Fitting a nanobody to a mixed surface on TraF

The site considered here, on the conjugal transfer protein TraF from Gemella, posed a common chemical problem. A short helix and its neighboring strand and loops presented hydrophobic side chains close beside charged and polar ones. A binder had to cover the former without stripping water from charges that it could not pair.

The target sequence was: MSFFDYIKDFPLITSEQAEEKINKKEELVLFVGKATCSFCLIFAPKLYSVAKKEGITVHFVNSEDFSDSTLSAFRTKYKIKTVPGLLVARNGETKVVCDSSLSEEDITNFIK

The starting binder, a nanobody of 112 residues, was: EVQLVESGGGLVQAGGSLRLSCVASGITEPLYFMAWYRQPPGNERDWVATIMGSSTYYADSVKGRFTVSRDNAKNTLYLQMNSLEPEDTATYYCWDFRRRIWGQGTLVTVSS

Here is the predicted structure of the unmutated complex.
Amino acid sequence: MSFFDYIKDFPLITSEQAEEKINKKEELVLFVGKATCSFCLIFAPKLYSVAKKEGITVHFVNSEDFSDSTLSAFRTKYKIKTVPGLLVARNGETKVVCDSSLSEEDITNFIK
Amino acid sequence: EVQLVESGGGLVQAGGSLRLSCVASGITEPLYFMAWYRQPPGNERDWVATIMGSSTYYADSVKGRFTVSRDNAKNTLYLQMNSLEPEDTATYYCWDFRRRIWGQGTLVTVSS
Repeated sequence: MSFFDYIKDFPLITSEQAEEKINKKEELVLFVGKATCSFCLIFAPKLYSVAKKEGITVHFVNSEDFSDSTLSAFRTKYKIKTVPGLLVARNGETKVVCDSSLSEEDITNFIK
Repeated sequence: EVQLVESGGGLVQAGGSLRLSCVASGITEPLYFMAWYRQPPGNERDWVATIMGSSTYYADSVKGRFTVSRDNAKNTLYLQMNSLEPEDTATYYCWDFRRRIWGQGTLVTVSS
């Protein structure tokens, strides 16, 4: 499967929409990444597998979407320094990891 | 309601060319992040090509032979397929990443 096969099942949102979800205290599991990043190509299959196994909805923000005018500010605010970025939000609180080497078990434990 | 309708499929001899179209109706915003997928008989739907803004991406099996493009004035996504091979036989679908909708598909049959 290609990167685009994995992210097809991740609802695409803008950084503005992601921040709206956080501000409304919605639960959010967010992948920030891009097709041209080899680390994202390593990470996406593992995240996809966890999402399917655990029944988790993962949203996707395309880090190379230059039409997303709030992307840079969003990444700065939430400390998403590199891609792949994985952000989990619950009750307006967030945690972030930027580490393509996480195992599926590590990803599961981070989301849960 | 947004709808995608593919056309341009048919029977073609190996080495031939076809141009597929995917016309969007009911849209109020441009086709920004779009892809072509294909489903060979008895198989899963596979990624073929993606266009996002001005960037294009291709599956290895079609690089150099297929070109994805977009005409915003006509709300139409295209797939130019050259040097067709029997292995390209499939139903071709367009996909809109933002709206998460499929077209109905257009059948391409490549005979040897």

All structures and changes in binding came from a computational model of the interface, and none was measured. Residues were numbered sequentially along each chain, without an antibody numbering scheme. Each candidate was made from, and compared with, the best design so far, called the template.

In the starting complex, target F4 on the helix was surrounded by binder F33, W47, T50, Y57 and F97. Target K8, a turn further along, lay against binder Y37, W95, F97 and W102. Toward the other side of the site, binder Y32, M52 and Y57 met a polar stretch comprising target N62, E64 and D65.

The first replacement, F97D in CDR3, caused a large fall in predicted affinity. The phenylalanine had rested against target F4, I7 and K8, whereas the aspartate only grazed K8 and L12. Binder R100 gained a salt bridge to target D9 but left P11. A carboxylate near a lysine might have looked attractive, yet the helix seemed to need nonpolar cover here, including along the hydrocarbon stem of K8.

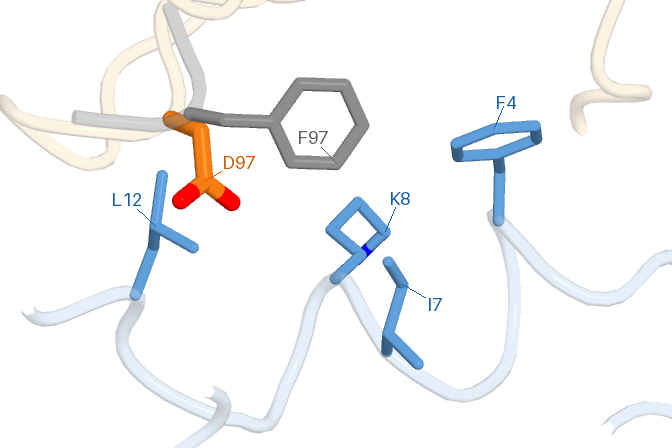
F97D beside target F4, I7, K8 and L12, with the old side chain in gray, the new one in orange and target residues in blue. Only one of the repeated predictions is pictured each time, with dashes for its possible hydrogen bonds; some don't hold up in repeat predictions, and the text doesn't count them.

With Y32W in CDR1, predicted affinity fell. The tyrosine had lain against target D65 and formed a hydrogen bond with it, while the tryptophan made only marginal contact. The larger ring apparently could not reproduce that arrangement, and the template kept Y32.

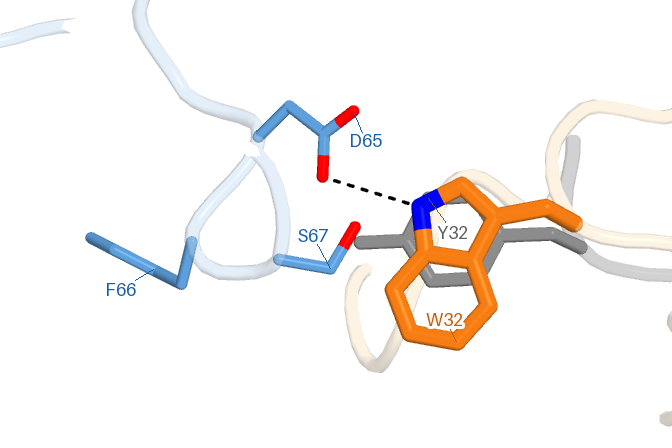
Y32W with target D65, F66 and S67.

T50K, in CDR2, lowered predicted affinity sharply. The threonine had touched target F4, but the lysine candidate could not be placed on the target with confidence, so its contacts were unknown. A long, charged side chain was probably hard to accommodate in the close quarters around that ring.

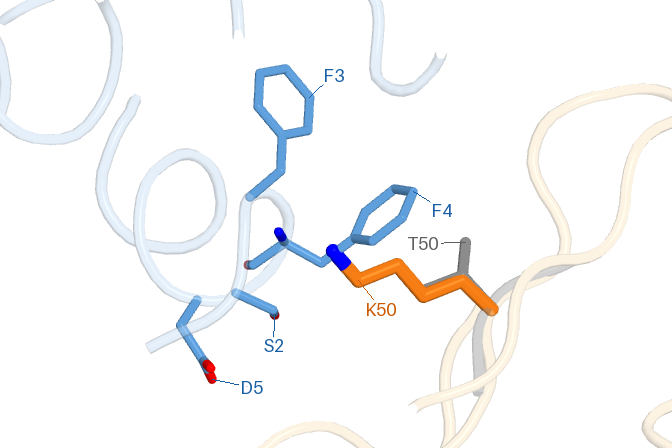
T50K laid onto the earlier design's pose, near target S2, F3, F4 and D5.

At the same position, T50V also reduced predicted affinity, though less severely. Valine resembles threonine in shape and still touched target F4. Elsewhere, however, binder F33 lost F4, Y37 lost its packing against K8, and R100 lost P11. New contacts from binder Y32 to target L12 and from R100 to D9 did not compensate. Exchanging a hydroxyl for a methyl group seemed to disturb the surrounding fit, and T50 was retained.

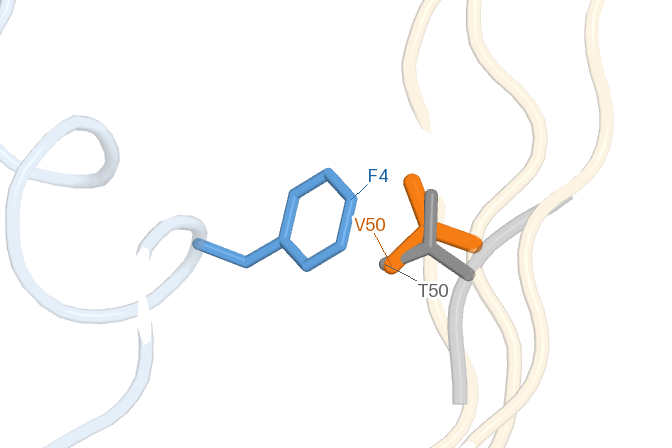
T50V next to target F4.

The next candidate combined Y32D in CDR1 with R100K in CDR3, and its predicted affinity fell. Binder D32 made no lasting contact, its charge being a poor match for the tyrosine's former partner, target D65. Binder K100 formed a salt bridge with target D9 in place of the arginine's contacts with P11 and the backbone of K8. The whole pose shifted, drawing binder Y37 and W95 off K8. The loss could not be assigned to either replacement alone.

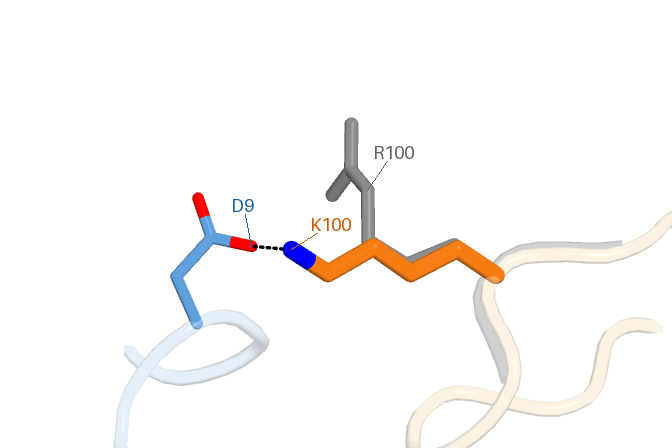
R100K near target D9, with the old binder laid onto the new pose.

F33Y in CDR1 left predicted affinity essentially unchanged. The phenylalanine had touched target F4, I7 and L12; the tyrosine kept L12 but exchanged the helix residues for N62. This looked like an even trade at a boundary between nonpolar and polar surface, and the template kept F33.

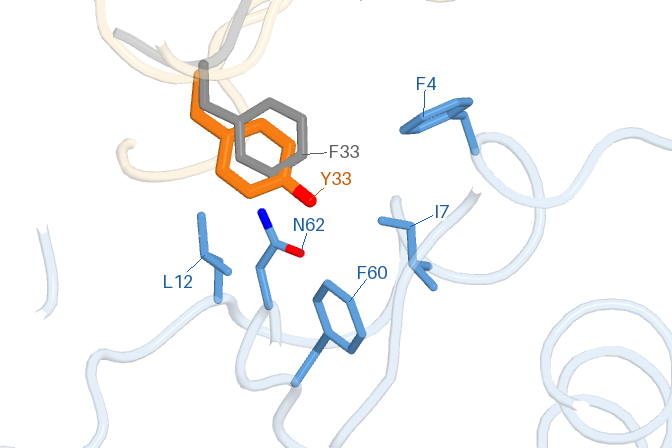
F33Y among target F4, I7, L12, F60 and N62.

S55F in CDR2 raised predicted affinity. The serine had made no persistent contact, whereas the phenylalanine reached target E64 and F66 in a loop. The gain probably came from covering additional surface, an aromatic ring and the carbon stem of a glutamate, without giving up an existing interaction. This candidate became the template.

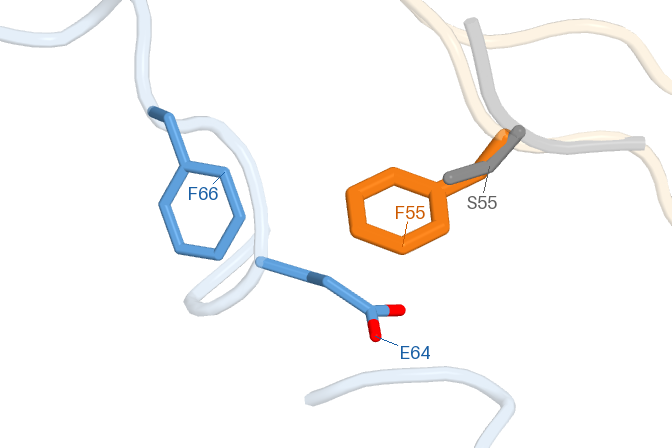
S55F with target E64 and F66.

Predicted affinity fell when M52F was added in CDR2. The methionine had lain against target N62 and E64, and the phenylalanine touched these and D65 as well. Meanwhile, binder Y32 lost its packing against D65, and F55 lost E64, although W47 gained a backbone hydrogen bond to target D5. The rigid ring appeared to compete with its neighbors for a largely polar patch. M52 stayed in the template.

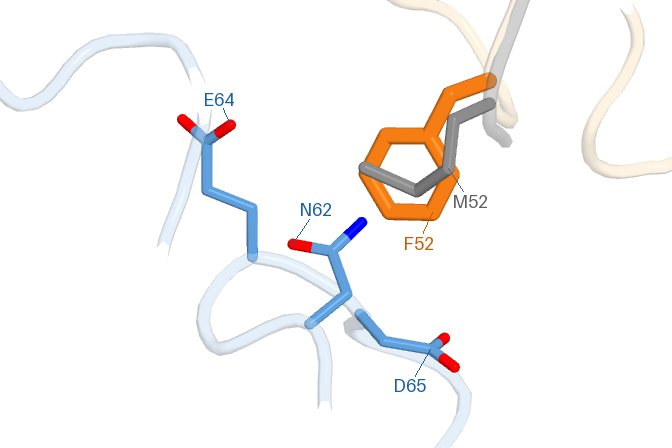
M52F beside target N62, E64 and D65.

Y57L/F97L, changing CDR2 and CDR3 together, produced a steep drop in predicted affinity. Binder Y57 had contacted target F4 and A35 and formed a hydrogen bond to E64, while F97 had covered F4, I7 and K8. No reliable pose emerged for the candidate. Leucine preserved hydrophobicity but lacked the reach and flat face of a ring, a plausible cause of the loss, although the two positions could not be judged separately.

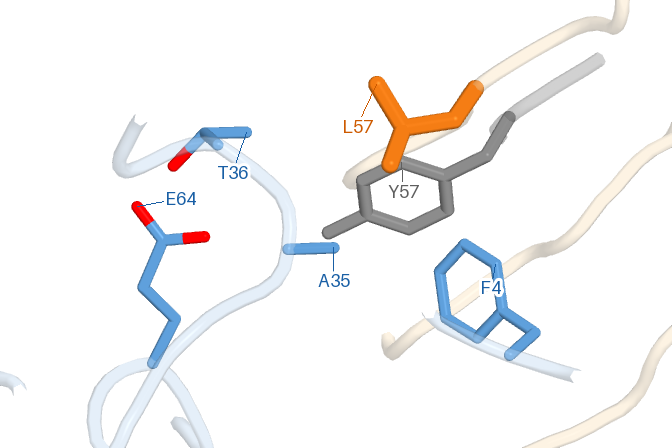
Y57L with target F4, A35, T36 and E64.

P30G in CDR1 made no appreciable difference to predicted affinity. Neither residue held a contact with the target, and any extra loop flexibility from glycine brought no evident benefit. The proline was kept.

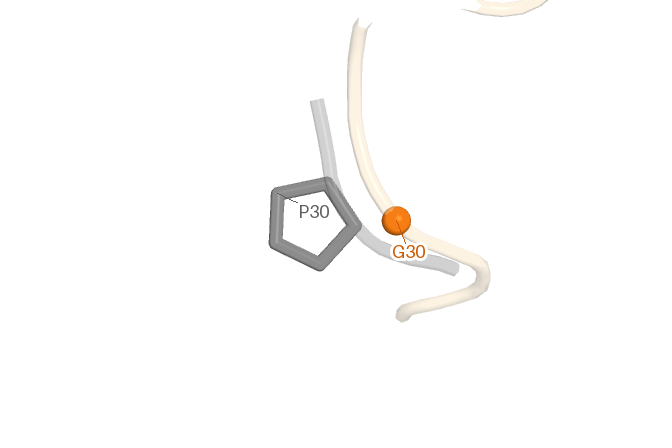
P30G, with no target residue close enough to be drawn.

For Y32N/M52F, spanning CDR1 and CDR2, predicted affinity rose. Binder N32 made no stable contact, giving up the tyrosine's hydrogen bonds to target D65 and S67. Binder F52, however, now lay among target F4, I7, L12, F60 and N62, a much more hydrophobic setting than the methionine's place by N62 and E64. Binder F33 relinquished F4, and R100 lost its hydrogen bond to the backbone of K8.

Because M52F alone had lowered predicted affinity on the same template, its value depended on position 32. Shortening that side chain may have let the loops rearrange so that the ring could enter the hydrophobic patch. Y32N was never tested alone, and both replacements passed into the template.

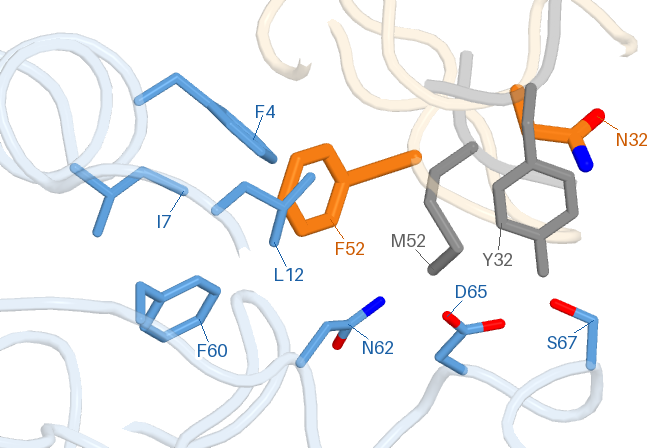
Y32N/M52F with target F4, I7, L12, F60, N62, D65 and S67.

Y57F in CDR2 brought a rise in predicted affinity. Removing the hydroxyl cost a hydrogen bond to target E64, but the ring stayed against F4, A35 and T36, and binder F55 gained contact with T36. The ring thus seemed to matter more than the hydrogen bond, which may not have repaid the cost of removing water from its partners. F57 was carried forward.

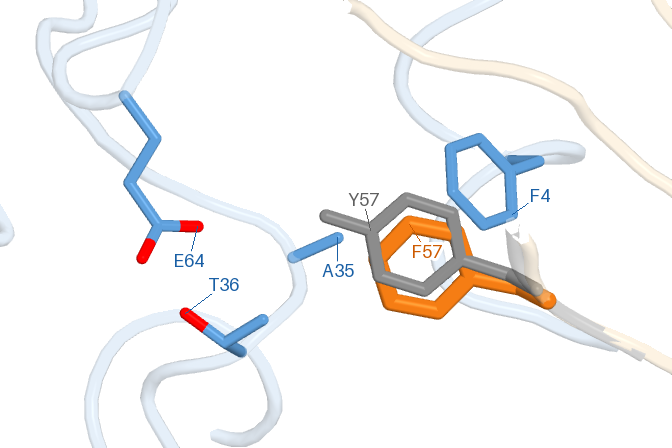
Y57F with target F4, A35, T36 and E64.

With F57D at that position, predicted affinity fell steeply. The aspartate lost target A35 and T36 and only brushed F4. Binder F55 took up contacts with F4 and A35 but abandoned E64. A short, charged side chain was evidently a poor substitute for a ring on this mostly nonpolar surface, even with a neighbor partly filling in.

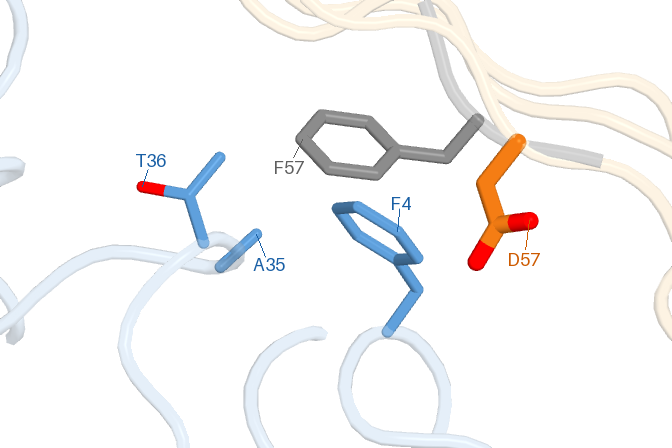
F57D near target F4, A35 and T36.

The CDR3 pair F97L/R98Y gave a large decrease in predicted affinity. Binder Y98 made new contacts, lying along target L12, I13 and T14 and hydrogen bonding to D65, where the arginine had only skimmed L12. But binder L97 lost the phenylalanine's hold on target F4 and K8, F52 lost L12, and Y37 lost a hydrogen bond to D5. The result was consistent with a need for a ring at 97, though it did not isolate either replacement.

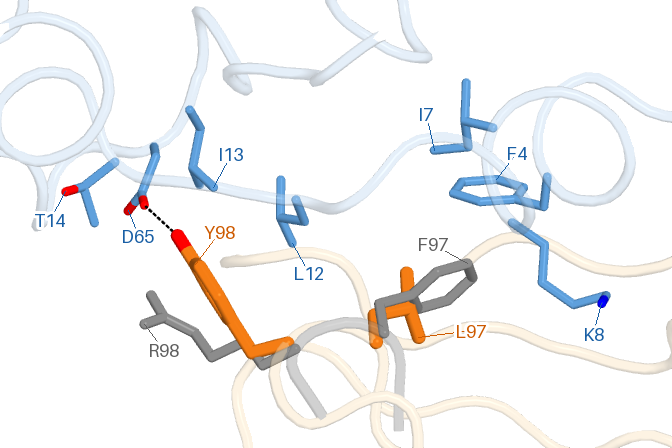
F97L/R98Y with target F4, I7, K8, L12, I13, T14 and D65.

F52Y in CDR2 lowered predicted affinity. The tyrosine left the hydrophobic patch of target F4, I7, L12 and F60 for K34, A35, N62 and E64, forming hydrogen bonds to N62 and the backbone of A35. Binder F33 moved onto F4 and I7, while F57 lost T36. The hydroxyl presumably steered the ring toward polar partners worth less than the burial they replaced.

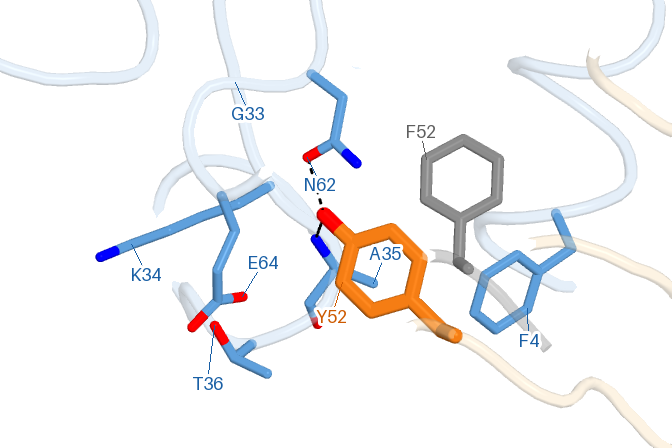
F52Y among target F4, K34, A35, T36, N62 and E64.

Predicted affinity also declined with F52H. The histidine formed a hydrogen bond to target N62 and rested against E64, leaving the hydrophobic patch to be partly covered by binder F33. Like tyrosine, this more polar ring seemed ill suited to the space that phenylalanine had filled, and F52 remained.

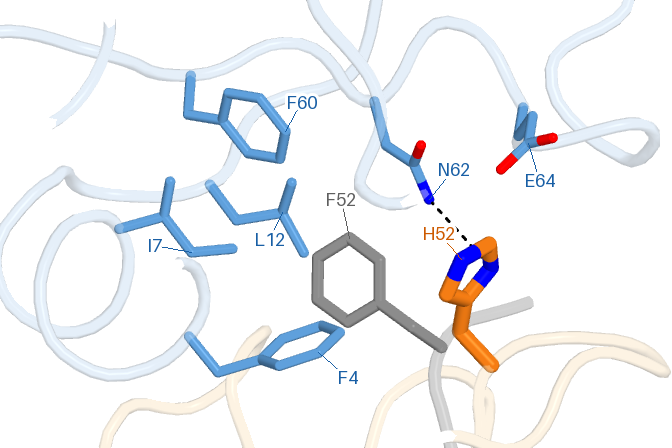
F52H with target F4, I7, L12, F60, N62 and E64.

F57D/F97Y, in CDR2 and CDR3, sent predicted affinity far below that of the template. Binder Y97 preserved the contacts with target F4 and K8. Binder D57 touched F4 but lost A35 and T36, and F55 again left E64 for F4 and A35. Since F57D alone had caused a large fall, it was sufficient to explain this one, and the merit of tyrosine at 97 remained unresolved.

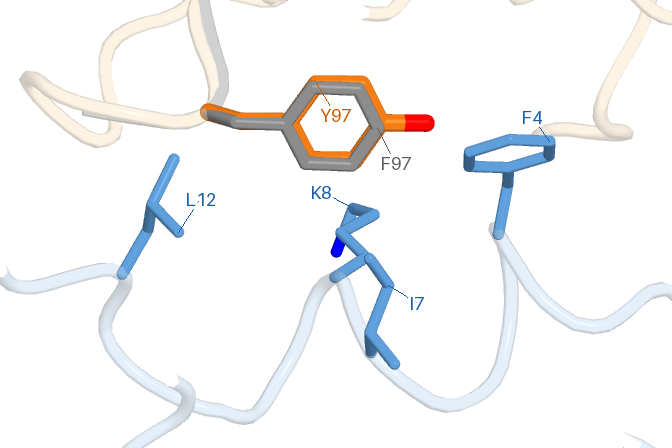
F97Y beside target F4, I7, K8 and L12.

The best design overall was therefore Y32N/M52F/S55F/Y57F. Its predicted affinity was far above that of the starting nanobody, and its interface was modelled with confidence.

Its sequence was: EVQLVESGGGLVQAGGSLRLSCVASGITEPLNFMAWYRQPPGNERDWVATIFGSFTFYADSVKGRFTVSRDNAKNTLYLQMNSLEPEDTATYYCWDFRRRIWGQGTLVTVSS

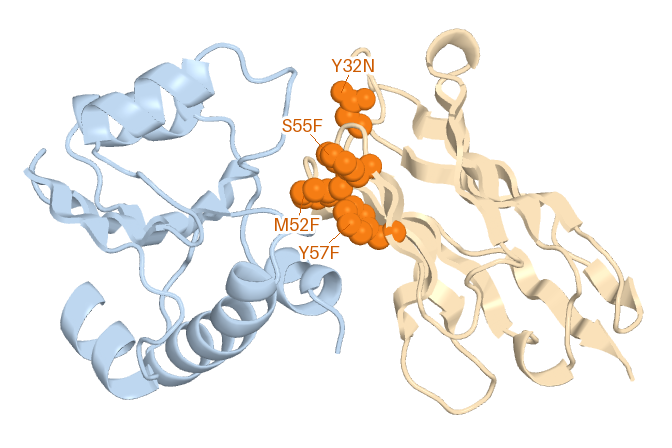
The final complex, with the target in pale blue, the binder in pale orange and the side chains that differ from the start as orange spheres.

Taken together, the predictions favored aromatic cover centered on target F4. In the binder, this meant phenylalanine at 52 for the patch formed by target F4, I7, L12 and F60, at 57 for F4, A35 and T36, at 55 for the edge at T36, E64 and F66, and at 97 for F4 and K8. Phenylalanine at 52 was favored only when accompanied by the small asparagine at 32. Threonine was preferred at 50, binder Y37, W47, W95 and W102 completed the contacts around the helix, and position 33 tolerated either phenylalanine or tyrosine.

The predictions disfavored charges at 50, 57 and 97, polar rings at 52, tryptophan at 32, and the combinations that put leucine in place of a ring at 57 or 97. Above all, they argued against trading the cover of this target's hydrophobic side chains for hydrogen bonds or salt bridges at the rim.